Target, a cold-shock protein from a Phycisphaerae bacterium: MPLGTITRFFKKQGYGYITPDGNDGDYVVVLDEVVSDRLVEFGEGVRVQFEEGDDAMGLRASNVVVLEMPETGLLP

Starting nanobody (numbered sequentially along the chain): QVQLVESGGRLVQTGGSLRLSCAASGDTFTILAVGWFRQAPGKEREFVAAIKWEIGRTYYADSVAGRFTISRDNAKNTVALQMNSLKPEDTAIYYCAAMVLLPSGRVEDYWGQGTQVTVSS

Here is the predicted structure of the unmutated complex.
């Protein structure tokens, strides 16, 4: 599964872009595709693991998992 | 509901140019990306070009790179495909497609009905 960094995030709209490691591309990420089970900060600079989506344009990320430290964000 | 309407398809000579347009309208929505696809008779639909709406980054199929240019007019929710150096192999129905974020938080793909481009020898 590719790794990447959130490079733009529009909190009000609930979407942003992931830049994959080693690549010059961008993937669209929406909050509904984020599967992390904790209330962590999600925004620019956050490290993620993701899958390429099955959308017609090949531009969407799916199953996005935050890779931050376990103690970051709000805990249950 | 989002509606996409393509326009600009017509008959053109080999080596000619043509500009297609795609307009998005409807209920409240956020456009995430817009793309052009094409389908010739008896062939599978193929990707042509796309633009990521907010950042303006563009992508092209190898078969059209350097000849086609996708662009957007943010003020009008429209996308254009400038097609130069046209070849008979570019003959197809061209479809506009949009990746849209709905107020529900769902992302959906919407498709136009297509516009015919025919390139004659």
């Amino acid at each position: 599964m590719p790794l990447g960094t959130i490079t733009r995030f529009f909190k009000k709209q609930g979407y942003g872009y992931i830049t994959p490691d080693g690549n010059d591309g961008d993937y669209v990420v929406v909050l509904d595709e984020v599967v992390s089970d904790r209330l962590v900060e999600f925004g620019e600079g956050v490290r993620v693991q993701f899958e390429e989506g099955d959308d017609a344009m090949g531009l969407r990320a799916s199953n996005v998992v935050v890779l931050e430290m376990p103690e970051t964000g709000l805990l249950p | 509901q989002v509606q996409l309407v393509e326009s600009g398809g017509r008959l053109v000579q080999t080596g000619g140019s043509l500009r297609l347009s795609c307009a998005a309208s409807g209920d409240t929505f956020t456009i995430l990306a817009v793309g052009w696809f094409r389908q010739a008779p008896g062939k599978e639909r193929e990707f042509v070009a796309a633009i990521k709406w907010e950042i303006g980054r563009t992508y092209y199929a190898d078969s059209v790179a350097g000849r086609f240019t996708i662009s957007r007019d943010n003020a009008k929710n429209t996308v254009a495909l400038q097609m130069n150096s046209l070849k008979p192999e570019d003959t197809a129905i061209y479809y506009c497609a949009a990746m849209v974020l709905l107020p529900s938080g769902r992302v959906e793909d919407y498709w136009g009905q297509g516009t015919q481009v025919t390139v004659s020898s």

All structures and binding effects described here were computed, and none was measured in an experiment.

## Candidate 1

The Leu101→Thr/Asp109→Arg variant was predicted to bind more weakly than the starting design. These CDR3 swaps shrank a hydrophobic side chain and reversed a charge, but neither design docked convincingly, so contacts could not explain the loss.

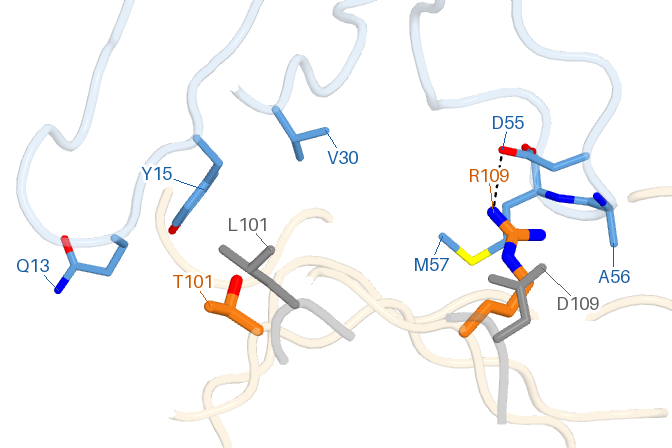
Leu101→Thr/Asp109→Arg near target Tyr15, Val30 and Asp55, with old side chains gray, new ones orange and target residues blue. Here and below, any dashes link polar atoms that lie close in one sampled model; a bond that most other predictions lack is treated as absent in the text.

## Candidate 2

Given Leu32→Ser/Gly105→Asp, predicted binding dropped. The swaps made CDR1 and CDR3 more polar, and again no reliable pose emerged to interpret. The starting sequence remained the working design.

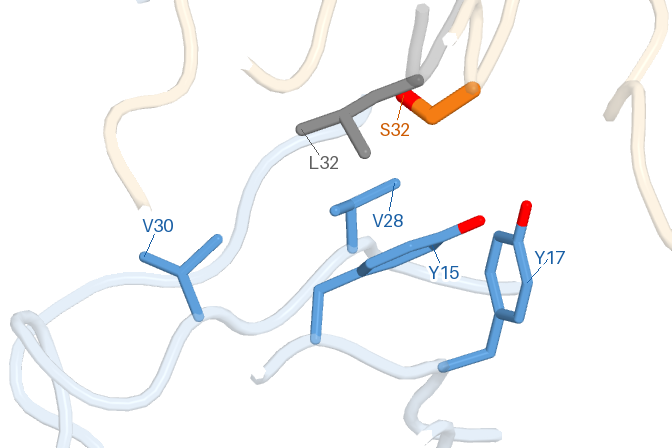
Leu32→Ser with target Tyr15, Tyr17, Val28 and Val30.

## Candidate 3

Leu32→Met/Lys52→Leu/Arg57→Tyr gave what was likely a better binder, and became the working design. A defined pose appeared. Met32 lay against target Tyr15, Val28 and Val30, with a backbone hydrogen bond to Tyr17. In CDR2, Leu52 met target Tyr17, Asp26 and Leu59, while Tyr57 rested on Asp26. This largely aromatic and aliphatic surface plausibly suited leucine better than a charged lysine, though no swap was tested alone.

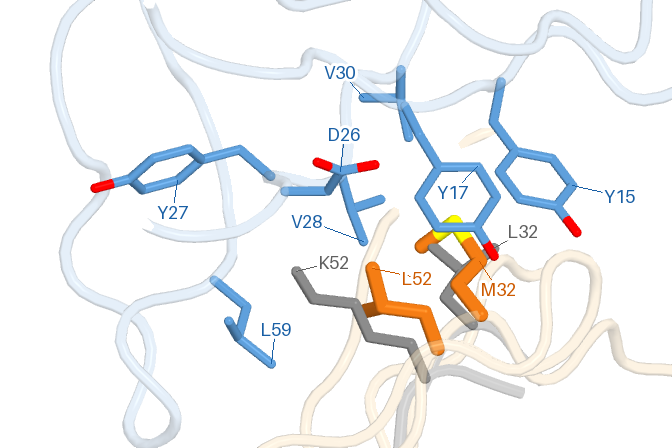
Lys52→Leu/Leu32→Met with target Tyr15, Tyr17, Asp26, Val28 and Leu59.

## Candidate 4

With Met32→Leu/Leu102→Tyr, binding was expected to increase, and both swaps were carried forward. Leu32 kept target Tyr15 and Val28 but gave up Val30 and the hydrogen bond. CDR3 position 102 made no lasting contact before or after. Binder Ala33 gained target Met57, while binder Met99 lost target Val28. These mixed changes did not clearly account for the gain.

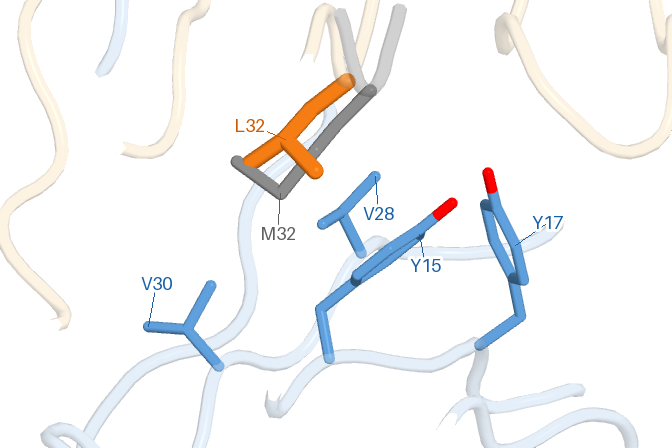
Met32→Leu with target Tyr15, Tyr17, Val28 and Val30.

## Candidate 5

Upon Met99→Glu/Asp109→Tyr, the modelled complex formed far less readily. In CDR3, Met99 had lain against target Asp55 and Arg60, and Asp109 had only grazed that aspartate. The variant had no reliable pose. Glutamate may have been repelled by target Asp55, despite the arginine nearby.

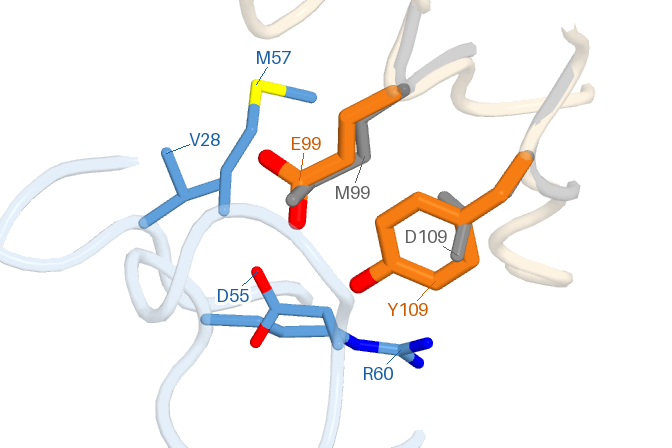
Met99→Glu/Asp109→Tyr laid onto the earlier pose, with target Val28, Asp55, Met57 and Arg60.

## Candidate 6

The Ala98→Leu/Arg106→Lys variant kept about the predicted strength of the working design and was not adopted. Both CDR3 sites were peripheral: position 98 only brushed target Met57 with either side chain, and 106 had no steady partner. Binder Ala33 lost its contact with target Met57, at no evident net cost.

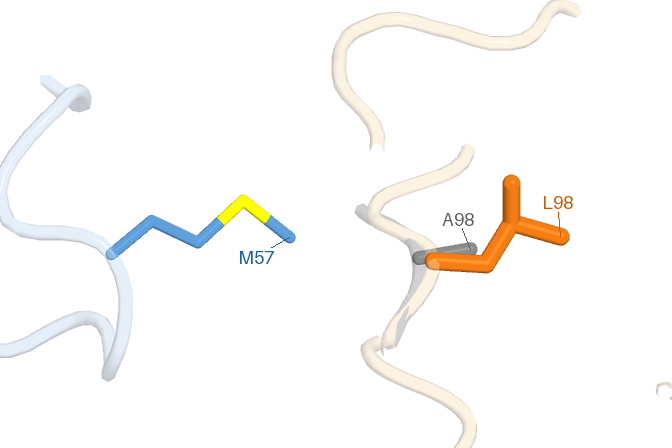
Ala98→Leu with target Met57.

## Candidate 7

Given Glu54→Trp/Tyr59→His/Arg106→Tyr, predicted binding fell steeply, and the pose became uncertain. In CDR2, Glu54 had packed against target Phe10 and Tyr17, with a backbone hydrogen bond to the latter. Binder Tyr59 had touched target Gly25 and Leu59 and hydrogen-bonded to the Asp26 backbone. Since Arg106 had no stable contact, disrupting these CDR2 anchors seemed the likelier cause.

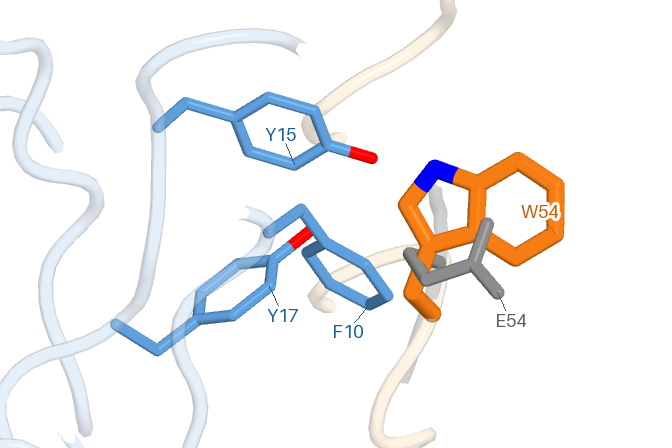
Glu54→Trp with target Phe10, Tyr15 and Tyr17.

## Candidate 8

Leu32→Phe/Tyr57→Arg likely made a poorer binder than the working design. Phe32 reached the same target residues as leucine, Tyr15 and Val28, while Arg57 replaced packing on target Asp26 with a salt bridge. Target Met57 traded binder Ala33 for Met99. The bulky ring at 32 may have shifted the fit enough to outweigh the charge pair.

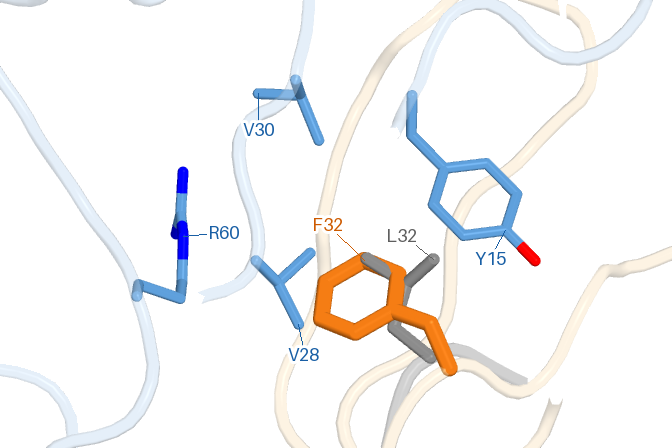
Leu32→Phe with target Tyr15, Val28, Val30 and Arg60.

## Candidate 9

With Ile55→Phe/Ala97→Ser, binding was expected to decrease. Binder Ile55 had sat against target Arg8, Tyr17 and Asp26; phenylalanine exchanged Asp26 for Phe10. Position 97 in CDR3 still only skimmed target Met57, and binder Thr30 lost target Tyr15. The larger ring perhaps unsettled the neighbouring loop.

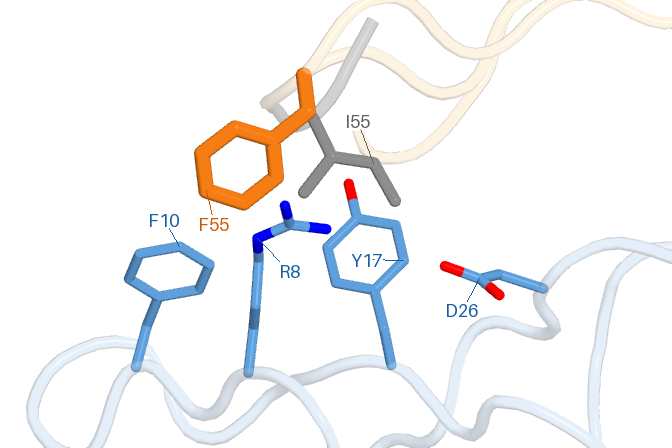
Ile55→Phe with target Arg8, Phe10, Tyr17 and Asp26.

## Candidate 10

Upon Tyr57→Met/Arg106→Asp, the modelled complex formed about as readily, and the working design stayed unchanged. Methionine rested on target Asp26 as tyrosine had, suggesting that the ring was dispensable. Binder Asp106 came near the like-charged target Asp32 without an apparent net penalty.

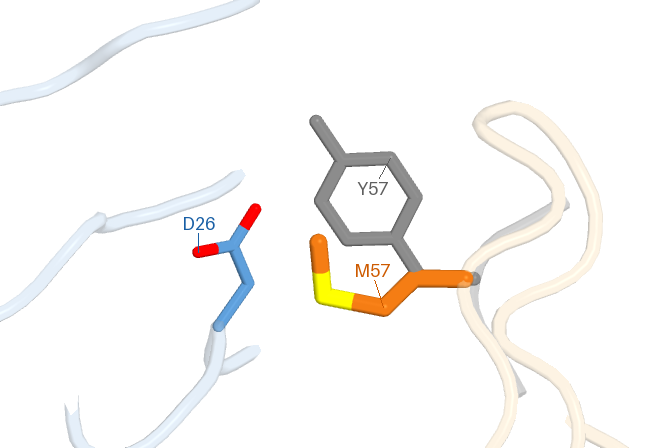
Tyr57→Met with target Asp26.

## Candidate 11

The Gly35→Asn/Leu52→Ile/Val107→Asn variant lost much of the working design's predicted strength and had no dependable pose. Gly35 in CDR1 had grazed target Met57, Leu52 had met target Tyr17, Asp26 and Leu59, and Val107 in CDR3 had packed against target Val30 and Arg60. Crowding at 35, altered branching at 52 or polarity at 107 could each have contributed.

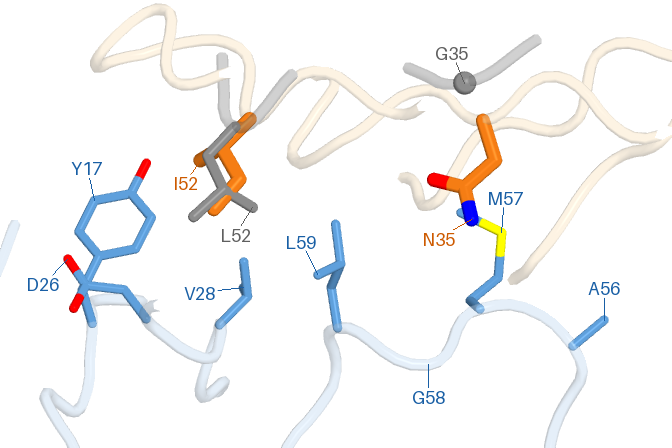
Leu52→Ile/Gly35→Asn with target Tyr17, Asp26, Met57 and Leu59.

## Candidate 12

Given Ala33→Met/Tyr57→Arg, predicted binding rose, and this became the working design. In CDR1, Ala33 had reached only target Met57, whereas methionine extended to Val28 and Leu59 too, apparently filling a hydrophobic hollow. Arg57 again formed a salt bridge with target Asp26. That bridge had also appeared in the weaker candidate 8, so it did not guarantee a gain, and the two swaps shared the credit.

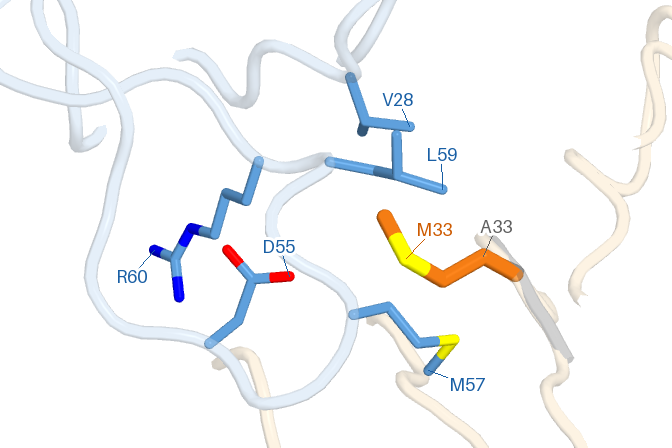
Ala33→Met with target Val28, Met57 and Leu59.

## Candidate 13

Ile55→Lys/Ala97→His/Leu101→Met was likely a poorer binder than the working design. Lys55 left target Arg8 but kept Tyr17 and Asp26, adding hydrogen bonds with Thr7 and Tyr17 and a salt bridge to Asp26. His97 packed against target Ala56 and Met57, and Met101 added target Val30 to the Tyr15 contact leucine had made. The richer contacts did not explain the loss, although stripping water from polar groups can cost more than their bonds repay.

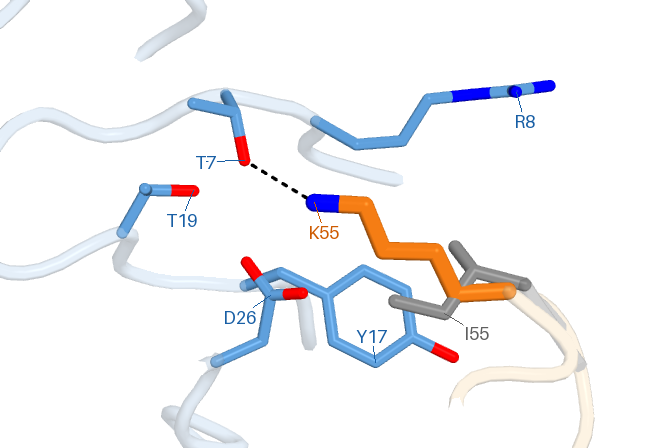
Ile55→Lys with target Thr7, Arg8, Tyr17 and Asp26.

## Candidate 14

With Met33→Leu/Tyr59→Met/Val107→Phe, binding was expected to decrease sharply. Leu33 kept target Leu59 but lost Val28 and Met57. Binder Met59 still touched target Gly25 and Asp26, but without tyrosine's hydrogen bond or its contact with Leu59. Phe107 added target Val28, and binder Leu32 and Arg57 gained hydrogen bonds. However, binder Phe37, Ala50 and Leu52 lost contacts with target Ala56, Met57 and Leu59, respectively, suggesting that the hydrophobic core had loosened.

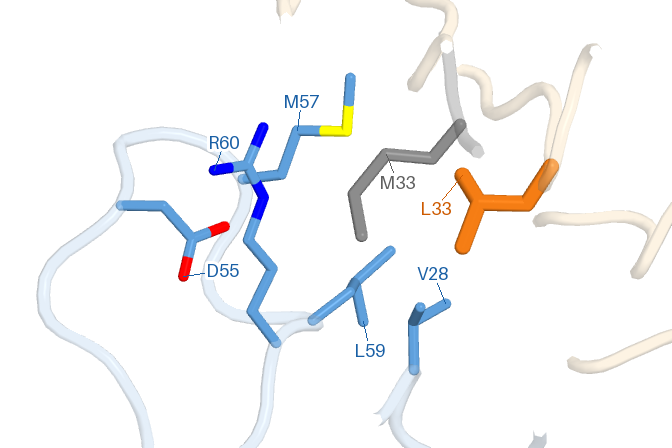
Met33→Leu with target Val28, Met57 and Leu59.

## Candidate 15

Upon Ala50→Asn/Arg57→Tyr, the modelled complex formed far less readily. Ala50 in CDR2 had packed against target Met57, whereas asparagine merely brushed target Leu59. Tyr57 lost the salt bridge and found no steady partner. Binder Leu52 slipped off target Leu59, and binder Asp109 approached the like-charged target Asp55. Since earlier working designs had tolerated Tyr57, a larger, polar side chain at 50 was the main suspect.

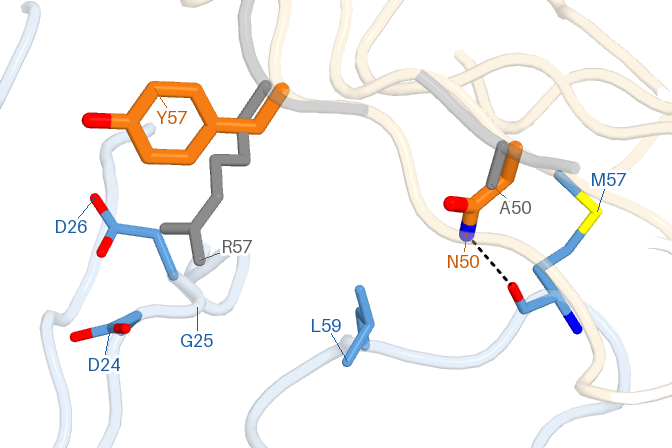
Ala50→Asn/Arg57→Tyr with target Asp26, Met57 and Leu59.

## Candidate 16

The Gly35→Leu/Leu52→Phe variant was predicted to be much weaker than the working design, and no longer docked convincingly. Both swaps added bulk, one beside target Met57 and the other against target Tyr17, Asp26 and Leu59. As in candidate 11, the two positions changed together, so either could have been too tight for its new occupant.

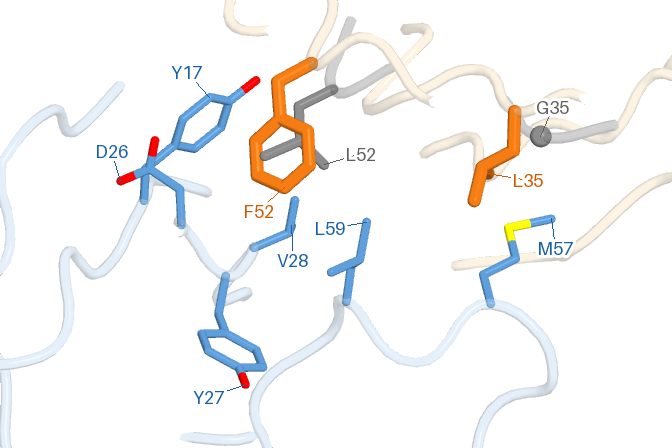
Leu52→Phe/Gly35→Leu with target Tyr17, Asp26, Met57 and Leu59.

## Candidate 17

Given Leu32→Val/Ile55→Thr, predicted binding dropped a long way. Val32 kept target Tyr15 and Val28 and gained a backbone hydrogen bond to Tyr17, while Thr55 kept target Arg8 and Tyr17 but lost Asp26. Binder Thr30, Phe37 and Ala50 lost their packing as Ala97 and Met99 moved onto target Met57. The shorter side chains may have let the nanobody settle into a poorer position.

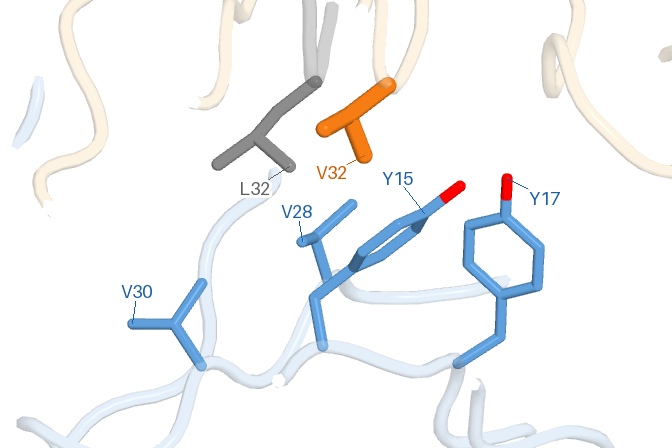
Leu32→Val with target Tyr15, Tyr17, Val28 and Val30.

## Candidate 18

Tyr59→Trp/Gly105→Ser likely gave a far poorer binder. Tryptophan still packed against target Gly25 and Leu59 but lost the hydrogen bond to the Asp26 backbone. Position 105 only grazed target Asp32 either way. Despite a few new contacts elsewhere, binder Thr30, Phe37 and Ala50 again came away from the target. Every variant replacing Tyr59 had fared much worse, hinting that its hydroxyl mattered, though each carried other swaps.

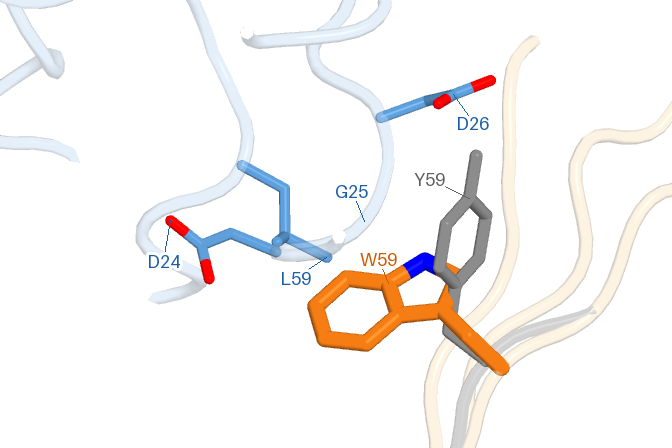
Tyr59→Trp, with the old binder laid onto the new pose, beside target Gly25, Asp26 and Leu59.

## What the predictions favor

Candidate 12 was the best overall: QVQLVESGGRLVQTGGSLRLSCAASGDTFTILMVGWFRQAPGKEREFVAAILWEIGRTYYADSVAGRFTISRDNAKNTVALQMNSLKPEDTAIYYCAAMVLYPSGRVEDYWGQGTQVTVSS

It differed from the start by Ala33→Met/Lys52→Leu/Leu102→Tyr and was predicted to bind far better, with moderate confidence in its interface.

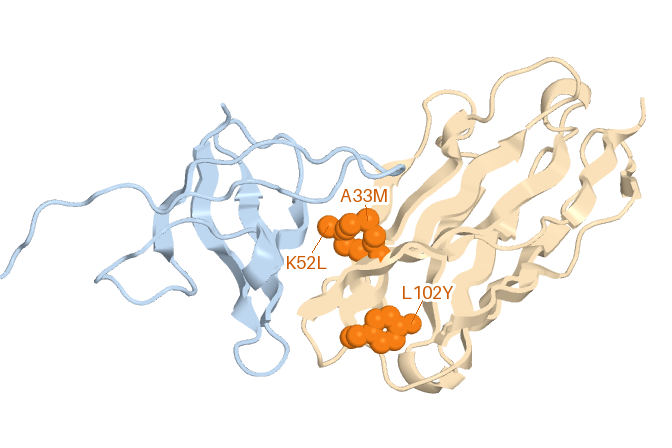
The final complex, with the target pale blue, the binder pale orange and side chains that differ from the start as orange spheres.

Because swaps always came in groups, the preferences at single positions remained inferences. The predictions favored close hydrophobic packing over target Val28, Ala56, Met57 and Leu59, supplied by a long, flexible Met33, Leu52, a small Ala50 and framework Phe37 and Trp111, with Gly35 leaving room. Target Tyr15 was covered by binder Thr30, Leu32 and Leu101, and target Phe10, Tyr17 and Arg8 by binder Glu54 and Ile55. In CDR3, nonpolar Met99 and Val107 flanked target Arg60.

Target Asp26 offered polar anchors: a backbone hydrogen bond for binder Tyr59 and a salt bridge for Arg57, although uncharged residues at 57 were also tolerated. Binder positions 98 and 106 appeared permissive.

The changes to avoid were added bulk at 35, 50 or 54, aromatic rings or shorter side chains at 32 and 55, polar residues at 52, 55, 99 or 107, reshaping Leu52 and replacing Tyr59. Extra contacts alone did not ensure better predicted binding, especially when existing packing was lost.